# Substitutions in a minibinder against Nosema sorting nexin-3

The target is sorting nexin-3 from Nosema.

Target sequence: MNILLETSISKTFCKNNKYTLYEIVCITNLPTKKNCFFKVHKRYSDFYVLHGKIKMHLKNLPPFPKKKYFKMDYSTITERMIMFDGYLRYLCHMVISNNITDECKALITSFLNIDSISLDK

Starting binder sequence: MSRRERIEKLLKEYFEKNKNYVKLDLILMSGEKKNSKYKKEYDKTEKELEKIIKKLVKIIKEEQ

In silico complex, binder last:
Amino acid sequence: MNILLETSISKTFCKNNKYTLYEIVCITNLPTKKNCFFKVHKRYSDFYVLHGKIKMHLKNLPPFPKKKYFKMDYSTITERMIMFDGYLRYLCHMVISNNITDECKALITSFLNIDSISLDK
Amino acid sequence: MSRRERIEKLLKEYFEKNKNYVKLDLILMSGEKKNSKYKKEYDKTEKELEKIIKKLVKIIKEEQ
Repeated sequence: MNILLETSISKTFCKNNKYTLYEIVCITNLPTKKNCFFKVHKRYSDFYVLHGKIKMHLKNLPPFPKKKYFKMDYSTITERMIMFDGYLRYLCHMVISNNITDECKALITSFLNIDSISLDK
Repeated sequence: MSRRERIEKLLKEYFEKNKNYVKLDLILMSGEKKNSKYKKEYDKTEKELEKIIKKLVKIIKEEQ
């Protein structure tokens, strides 16, 4: 069985004029996920935490957008959508190609709400 | 065409159309021109993305 794990960032939402939520469309056939199509919502800080953990395990990561402490504009949101989309696609590729540690794989799947703890039947 | 090849083709189609969808979304949101052409293309692209997802889900469920 070929493992399928694909993501795409489809749109964004502004939460209370304070931060952006990125909608990640997920398609997978991993046995720990019953629904093969689902969506997760993540903000910049969620990606930032993931990146900090992942770079201890992977050396050749795609570019990651810089942290900003001031007002967000459309050009920043656009850049982040593109960068996060490519970043997640790379990580999913690493998961399905099994070129990473089990710990790193768990970080990625947990970020996408794919449970690695469920009883496997 | 094999199941793997069908999935790969549909995923390539999805990613290509999603890039256009994002561009159209930004045009409509950024104080773009009031042009019904962009809105029509946006809505059309959204429907095409939904059709691709339905095909992908169907192929995946057939395996399970």

All structures and binding outcomes here are computational predictions, and none comes from an experiment.

## Design 1: D25F

Is D25F, in the binder's first helix, predicted to harm or help the complex?

Result: It is predicted to help. Asp25 has no steady contact with the target, whereas Phe25 packs against the target's Lys11, Thr12 and Met81. The ring probably covers nonpolar surface that a short, charged side chain leaves unused. Binder Glu46 also gains a salt bridge to Lys11. This variant becomes the working design, the best so far and the basis for further substitutions.

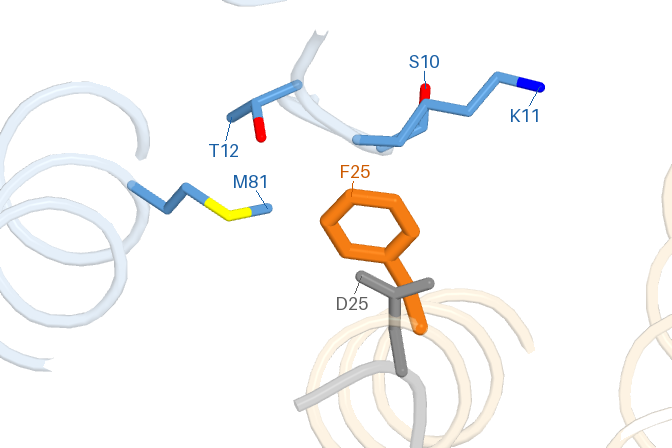
D25F beside target Ser10, Lys11, Thr12 and Met81, with the old side chain gray, the new one orange and the target's residues blue. Dashes in these pictures mark polar contacts in a single prediction; a bond that most other predictions lack is treated as absent in the text.

## Design 2: R4E + F25N

How does R4E + F25N affect the binder's predicted affinity?

Result: Predicted affinity falls sharply. Position 4, early in the first helix, only grazes the target's N-terminus with either side chain. Asn25 makes a hydrogen bond to the backbone of target Ser10 but gives up the packing against Lys11, Thr12 and Met81. Losing the ring is the likelier cause, although the substitutions are not tested separately. The working design is unchanged.

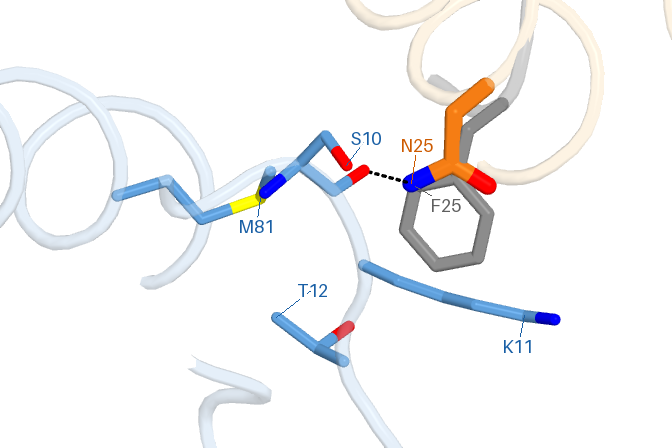
F25N beside target Ser10, Lys11, Thr12 and Met81.

## Design 3: M29V

Is the M29V variant expected to be a stronger binder?

Result: No, it is predicted to be weaker. Met29, toward the end of the binder's first helix, lies against Tyr74 and Ile77 on a target helix. Val29 keeps only Tyr74, which suggests that the short, branched side chain lacks the reach to cover both. Met29 stays.

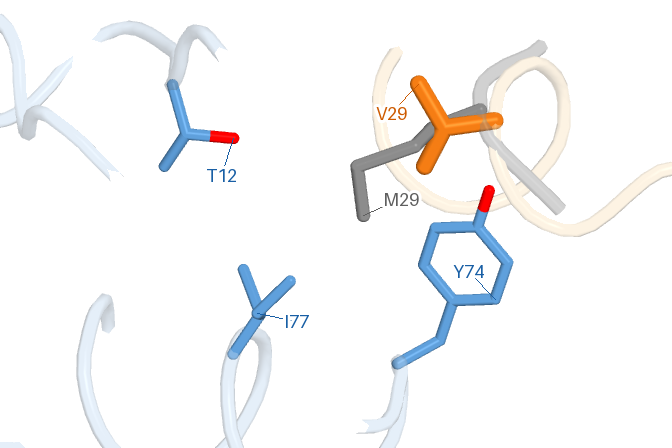
M29V near target Thr12, Tyr74 and Ile77.

## Design 4: V57M

Does the V57M variant gain or lose predicted affinity?

Result: It loses a great deal of predicted affinity. Val57, in the binder's second helix, rests against Cys36 in a target loop. With methionine, no reliable bound arrangement emerges, so there are no new contacts to interpret. The longer side chain may crowd a site suited to a compact one. Val57 is retained.

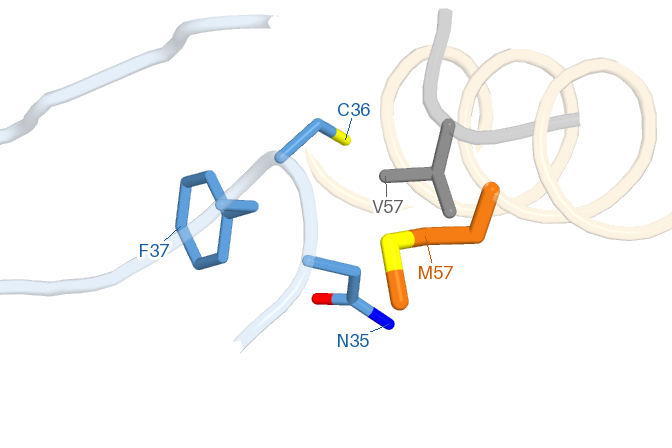
V57M near target Asn35, Cys36 and Phe37.

## Design 5: S30E

In the modelled complex, is S30E harmful or helpful?

Result: Neither; it is predicted to be roughly neutral. Serine and glutamate both lie against target Tyr74 from the end of the binder's first helix, so the added charge appears to bring little. Elsewhere, binder Glu63 loses contact with target Met1. The working design keeps Ser30.

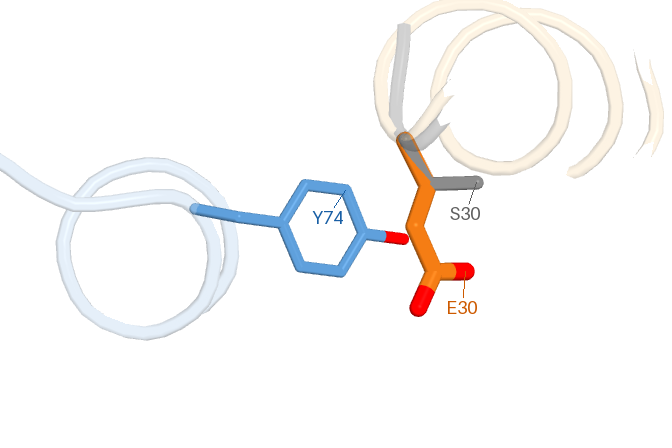
S30E beside target Tyr74.

## Design 6: L56V

What effect does L56V have on computed affinity?

Result: Computed affinity decreases. Leu56, in the binder's second helix, only brushes target Ile27, and valine does the same, so the direct contacts do not explain the drop. Binder Ile60 does lose its packing against target Asn29. Leucine, which favors a helix more than valine does, may help hold this segment in position. Leu56 stays.

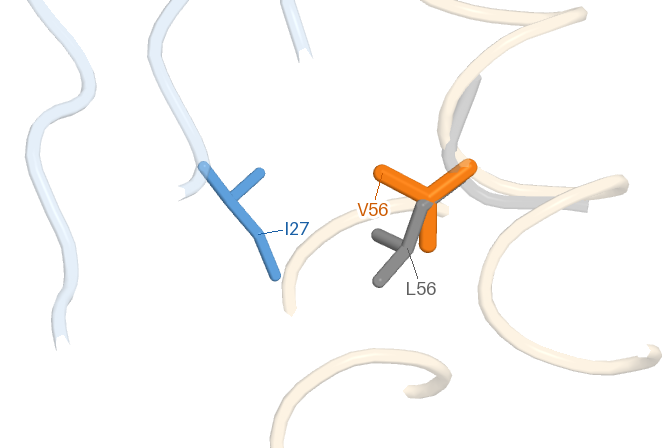
L56V beside target Ile27.

## Design 7: L26K

Does L26K make a stronger binder in the prediction?

Result: No, the variant is predicted to be weaker. Leu26, in the first helix, packs against target Tyr74 and Thr78, and its backbone forms a hydrogen bond with Tyr74. Lys26 keeps only Thr78, and binder Phe15 loses contact with target Ser8. New hydrogen bonds from binder Tyr14 to Ser8 and from binder Asn18 to target Ser10 do not compensate. A charged tip probably suits this largely nonpolar helix face poorly. Leu26 is kept.

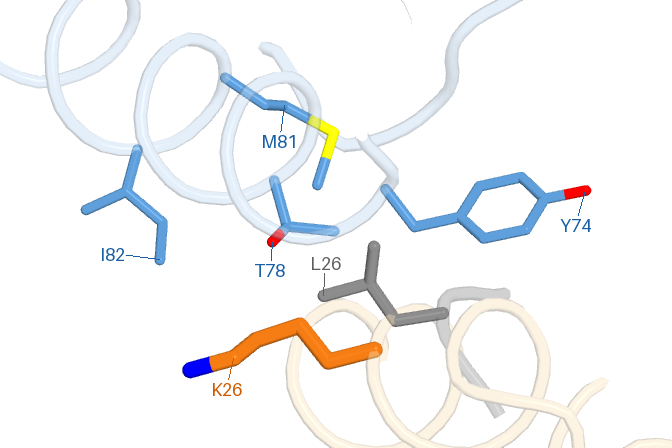
L26K near target Tyr74, Thr78, Met81 and Ile82.

## Design 8: V22L + M29F

Is the V22L + M29F variant predicted to gain or lose affinity?

Result: It is predicted to lose affinity heavily. In the binder's first helix, Leu22 packs against target Met81, whereas Val22 touches target Ser10. Phe29 meets the same target residues as methionine, Tyr74 and Ile77. These contacts do not account for so large a loss. The extra bulk may fit poorly at either position, but neither can be singled out. Both substitutions are discarded.

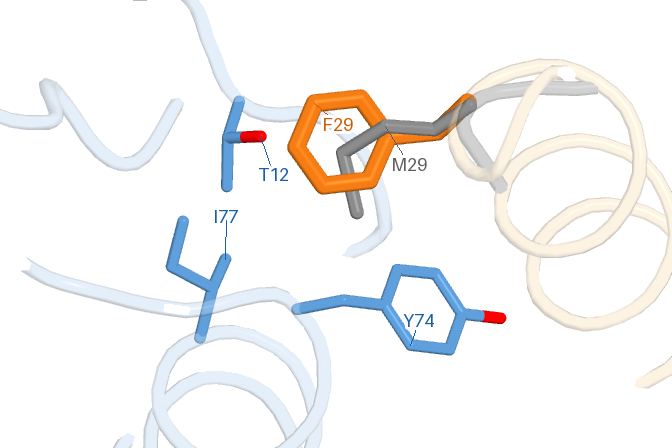
M29F near target Thr12, Tyr74 and Ile77.

## Design 9: R4E + V22Q

Is R4E + V22Q expected to harm or help the complex?

Result: The pair is predicted to help. Glu4 packs against target Asn2, which arginine only grazes. Gln22 keeps valine's contact with target Ser10, adds Met81 and forms a hydrogen bond to the backbone of Ile9. Glutamine plausibly suits this spot because its carbon chain can pack while its amide meets the loop backbone.

Nearby, binder Tyr14 and Asn18 gain hydrogen bonds to target Ser8 and Ser10, respectively, and binder Leu26 reaches Met81. The credit cannot be divided between the substitutions, and both enter the working design.

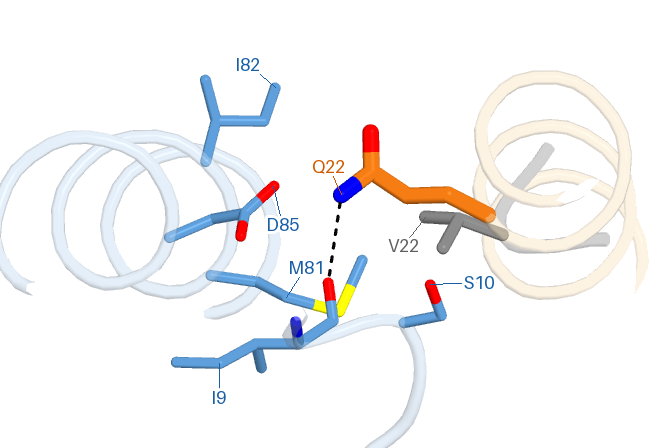
V22Q among target Ile9, Ser10, Met81, Ile82 and Asp85.

## Design 10: E46D + L56W

How does predicted affinity respond to E46D + L56W?

Result: Predicted affinity drops steeply. Both positions lie in the binder's second helix, where Glu46 forms a salt bridge with target Lys11 and Leu56 sits at the edge of target Ile27. The variant cannot be placed on the target with confidence. Aspartate may be too short for the salt bridge, or tryptophan too large for its surroundings, but both explanations are conjecture. Neither substitution is kept.

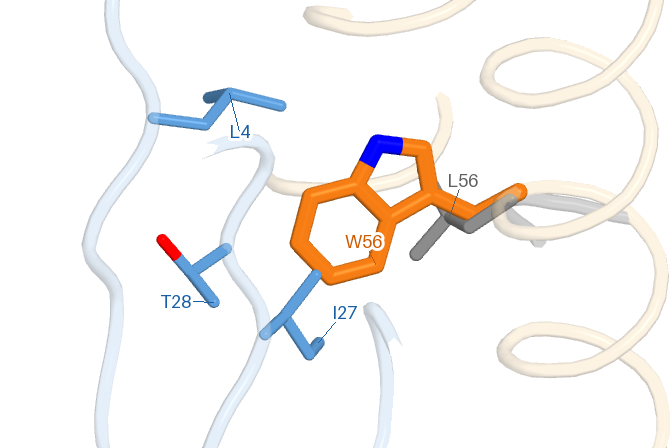
L56W, with the variant overlaid on the earlier design's pose, near target Leu4, Ile27 and Thr28.

## Design 11: N18G + M29A

Is the N18G + M29A variant predicted to bind more strongly?

Result: No, it is predicted to bind more weakly. Asn18, in the middle of the first helix, forms a hydrogen bond with target Ser10, while Gly18 can bond to it only through its backbone. Ala29 loses target Ile77 and scarcely reaches Tyr74. The hydrogen bond from binder Tyr14 to target Ser8 also disappears. Reduced packing and glycine's tendency to loosen helices could both contribute. The working design stands.

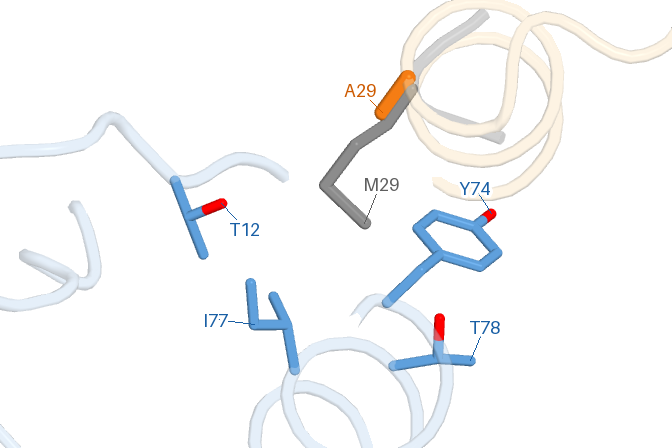
M29A near target Thr12, Tyr74, Ile77 and Thr78.

## Design 12: Y14W

Does the Y14W variant gain or lose affinity in the prediction?

Result: It gains predicted affinity. Tyr14, in the binder's first helix, offers a hydrogen bond to target Ser8. Trp14 instead spreads over Glu6, Thr7, Ser8, Val25 and Ile27 on the target's strands. Its broad ring system probably buries enough surface to outweigh the lost bond. Binder Asn18 adds packing against Ser8 and a backbone hydrogen bond to target Ser10, while binder Ile53 loses contact with Ile27. Y14W joins the working design.

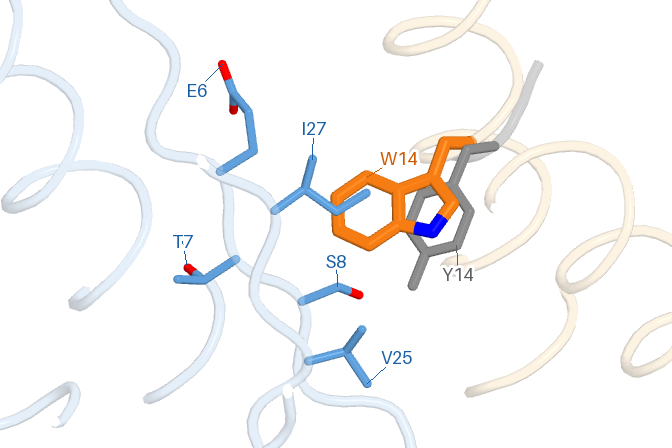
Y14W beside target Glu6, Thr7, Ser8, Val25 and Ile27.

## Design 13: M29V

With Trp14 in the binder, is M29V predicted to be harmful or helpful?

Result: It is predicted to be harmful, as in design 3. Valine again holds target Tyr74 but misses Ile77, and binder Asn18 loses its backbone hydrogen bond to target Ser10. The same outcome in a different background supports the inference that methionine's reach matters. Met29 remains.

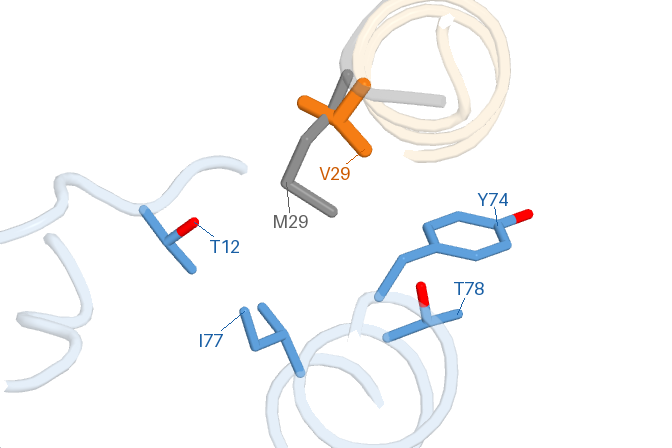
M29V near target Thr12, Tyr74, Ile77 and Thr78.

## Design 14: W14N + Q22T

What does W14N + Q22T do to the binder's computed affinity?

Result: Computed affinity decreases greatly. In place of tryptophan's broad coverage of the target's strands, Asn14 only skims Ser8 and Ile27. Thr22 forms a hydrogen bond with target Ser10 but loses glutamine's packing and its bond to the Ile9 backbone. Binder Leu26 trades target Met81 for Tyr74, and binder Asn18 loses its backbone bond to Ser10. Both replacements are probably too short, though their shares of the loss are unknown. Trp14 and Gln22 stay.

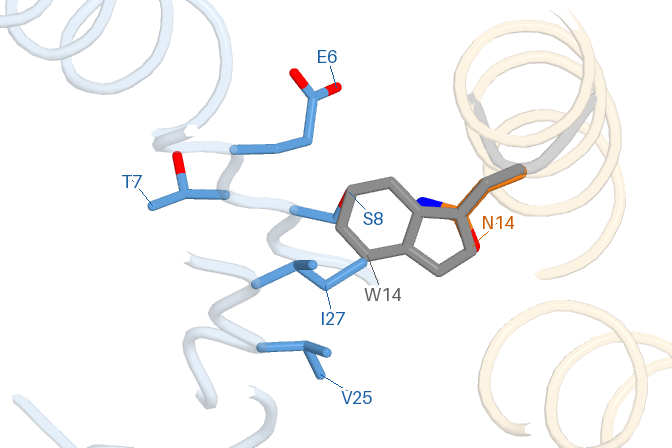
W14N beside target Glu6, Thr7, Ser8, Val25 and Ile27.

## Design 15: S30E + I53V

Is the S30E + I53V variant a stronger binder in the model?

Result: No, it is predicted to bind about as well. Ser30 has no steady target contact in the current working design, whereas Glu30 packs against target Tyr74 and forms a hydrogen bond with it. In the second helix, Val53 preserves isoleucine's contact with target Phe37. Binder Tyr21 also picks up target Lys11. Both positions may be tolerant, or small effects may cancel. The working design is unchanged.

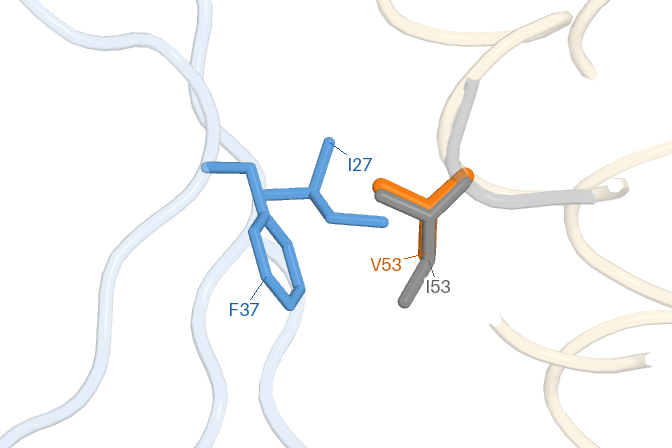
I53V near target Ile27 and Phe37.

## Design 16: E4R + L11Y

Is the E4R + L11Y variant expected to gain or lose affinity?

Result: It is expected to lose much of its affinity. Arg4 only grazes target Asn2, as Glu4 does in the working design. Tyr11, in the first helix, keeps leucine's packing against target Glu6 and adds a hydrogen bond to it. However, binder Ile7 loses target Leu4, and binder Trp14 loses Glu6 and Thr7, although binder Ile53 regains target Ile27. The larger tyrosine may displace its neighbors, but the charge reversal at position 4 could also contribute. Neither substitution is adopted.

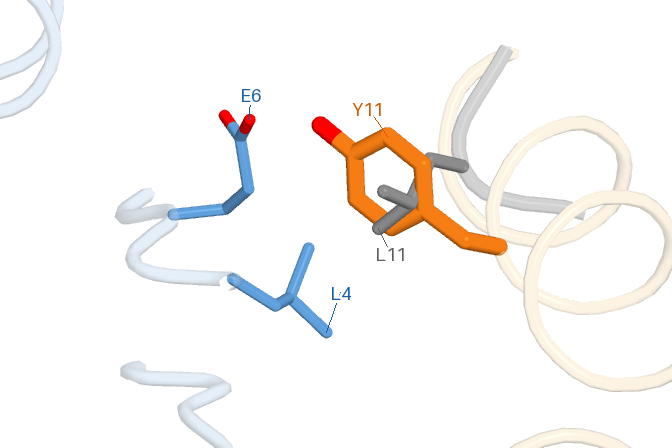
L11Y near target Leu4 and Glu6.

## What the predictions favor

The best design overall is design 12, which carries R4E + Y14W + V22Q + D25F. It is predicted to bind far better than the starting binder, with a confidently modelled interface.

Final binder sequence: MSREERIEKLLKEWFEKNKNYQKLFLILMSGEKKNSKYKKEYDKTEKELEKIIKKLVKIIKEEQ

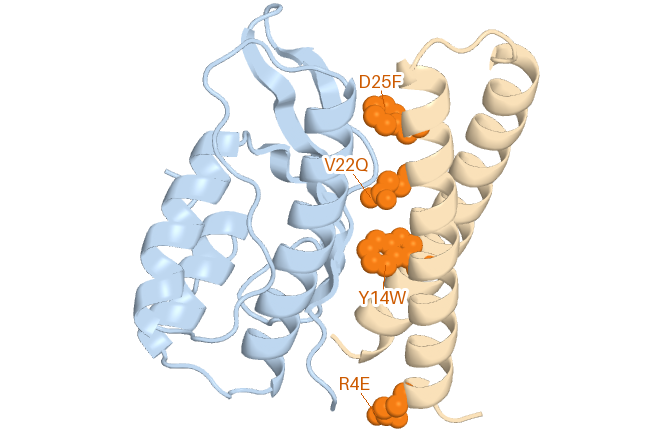
The whole final complex, with the target pale blue, the binder pale orange and the side chains that differ from the start as orange spheres.

The binder's first helix carries most of the interface, and the clearest support is for two aromatic residues, each tested alone. Trp14 covers the target's strands around Ser8, Val25 and Ile27, and Phe25 lies against Lys11, Thr12 and Met81. Between them, the predictions favor the amides Asn18 and Gln22, which form hydrogen bonds along target residues Ser8 to Ser10, though their individual contributions are not isolated. The target helix bearing Tyr74, Ile77, Thr78 and Met81 appears to prefer nonpolar side chains with enough reach, namely binder Leu26 and Met29.

In the second helix, the predictions favor compact Val57 against target Cys36 and leucine over valine at position 56. Binder Glu46 pairs with target Lys11, and binder Ile53 and Ile60 pack against target Phe37 and Leu4, respectively. Position 30 accepts serine or glutamate.

The predictions argue against shortening binder residue 29, placing lysine at 26 or placing methionine at 57. With less certainty, because the evidence comes from paired substitutions, they also disfavor small polar residues at 14 and 25 and extra bulk at 11 and 56. Against this target, an added hydrogen bond seems a poor exchange for broad packing.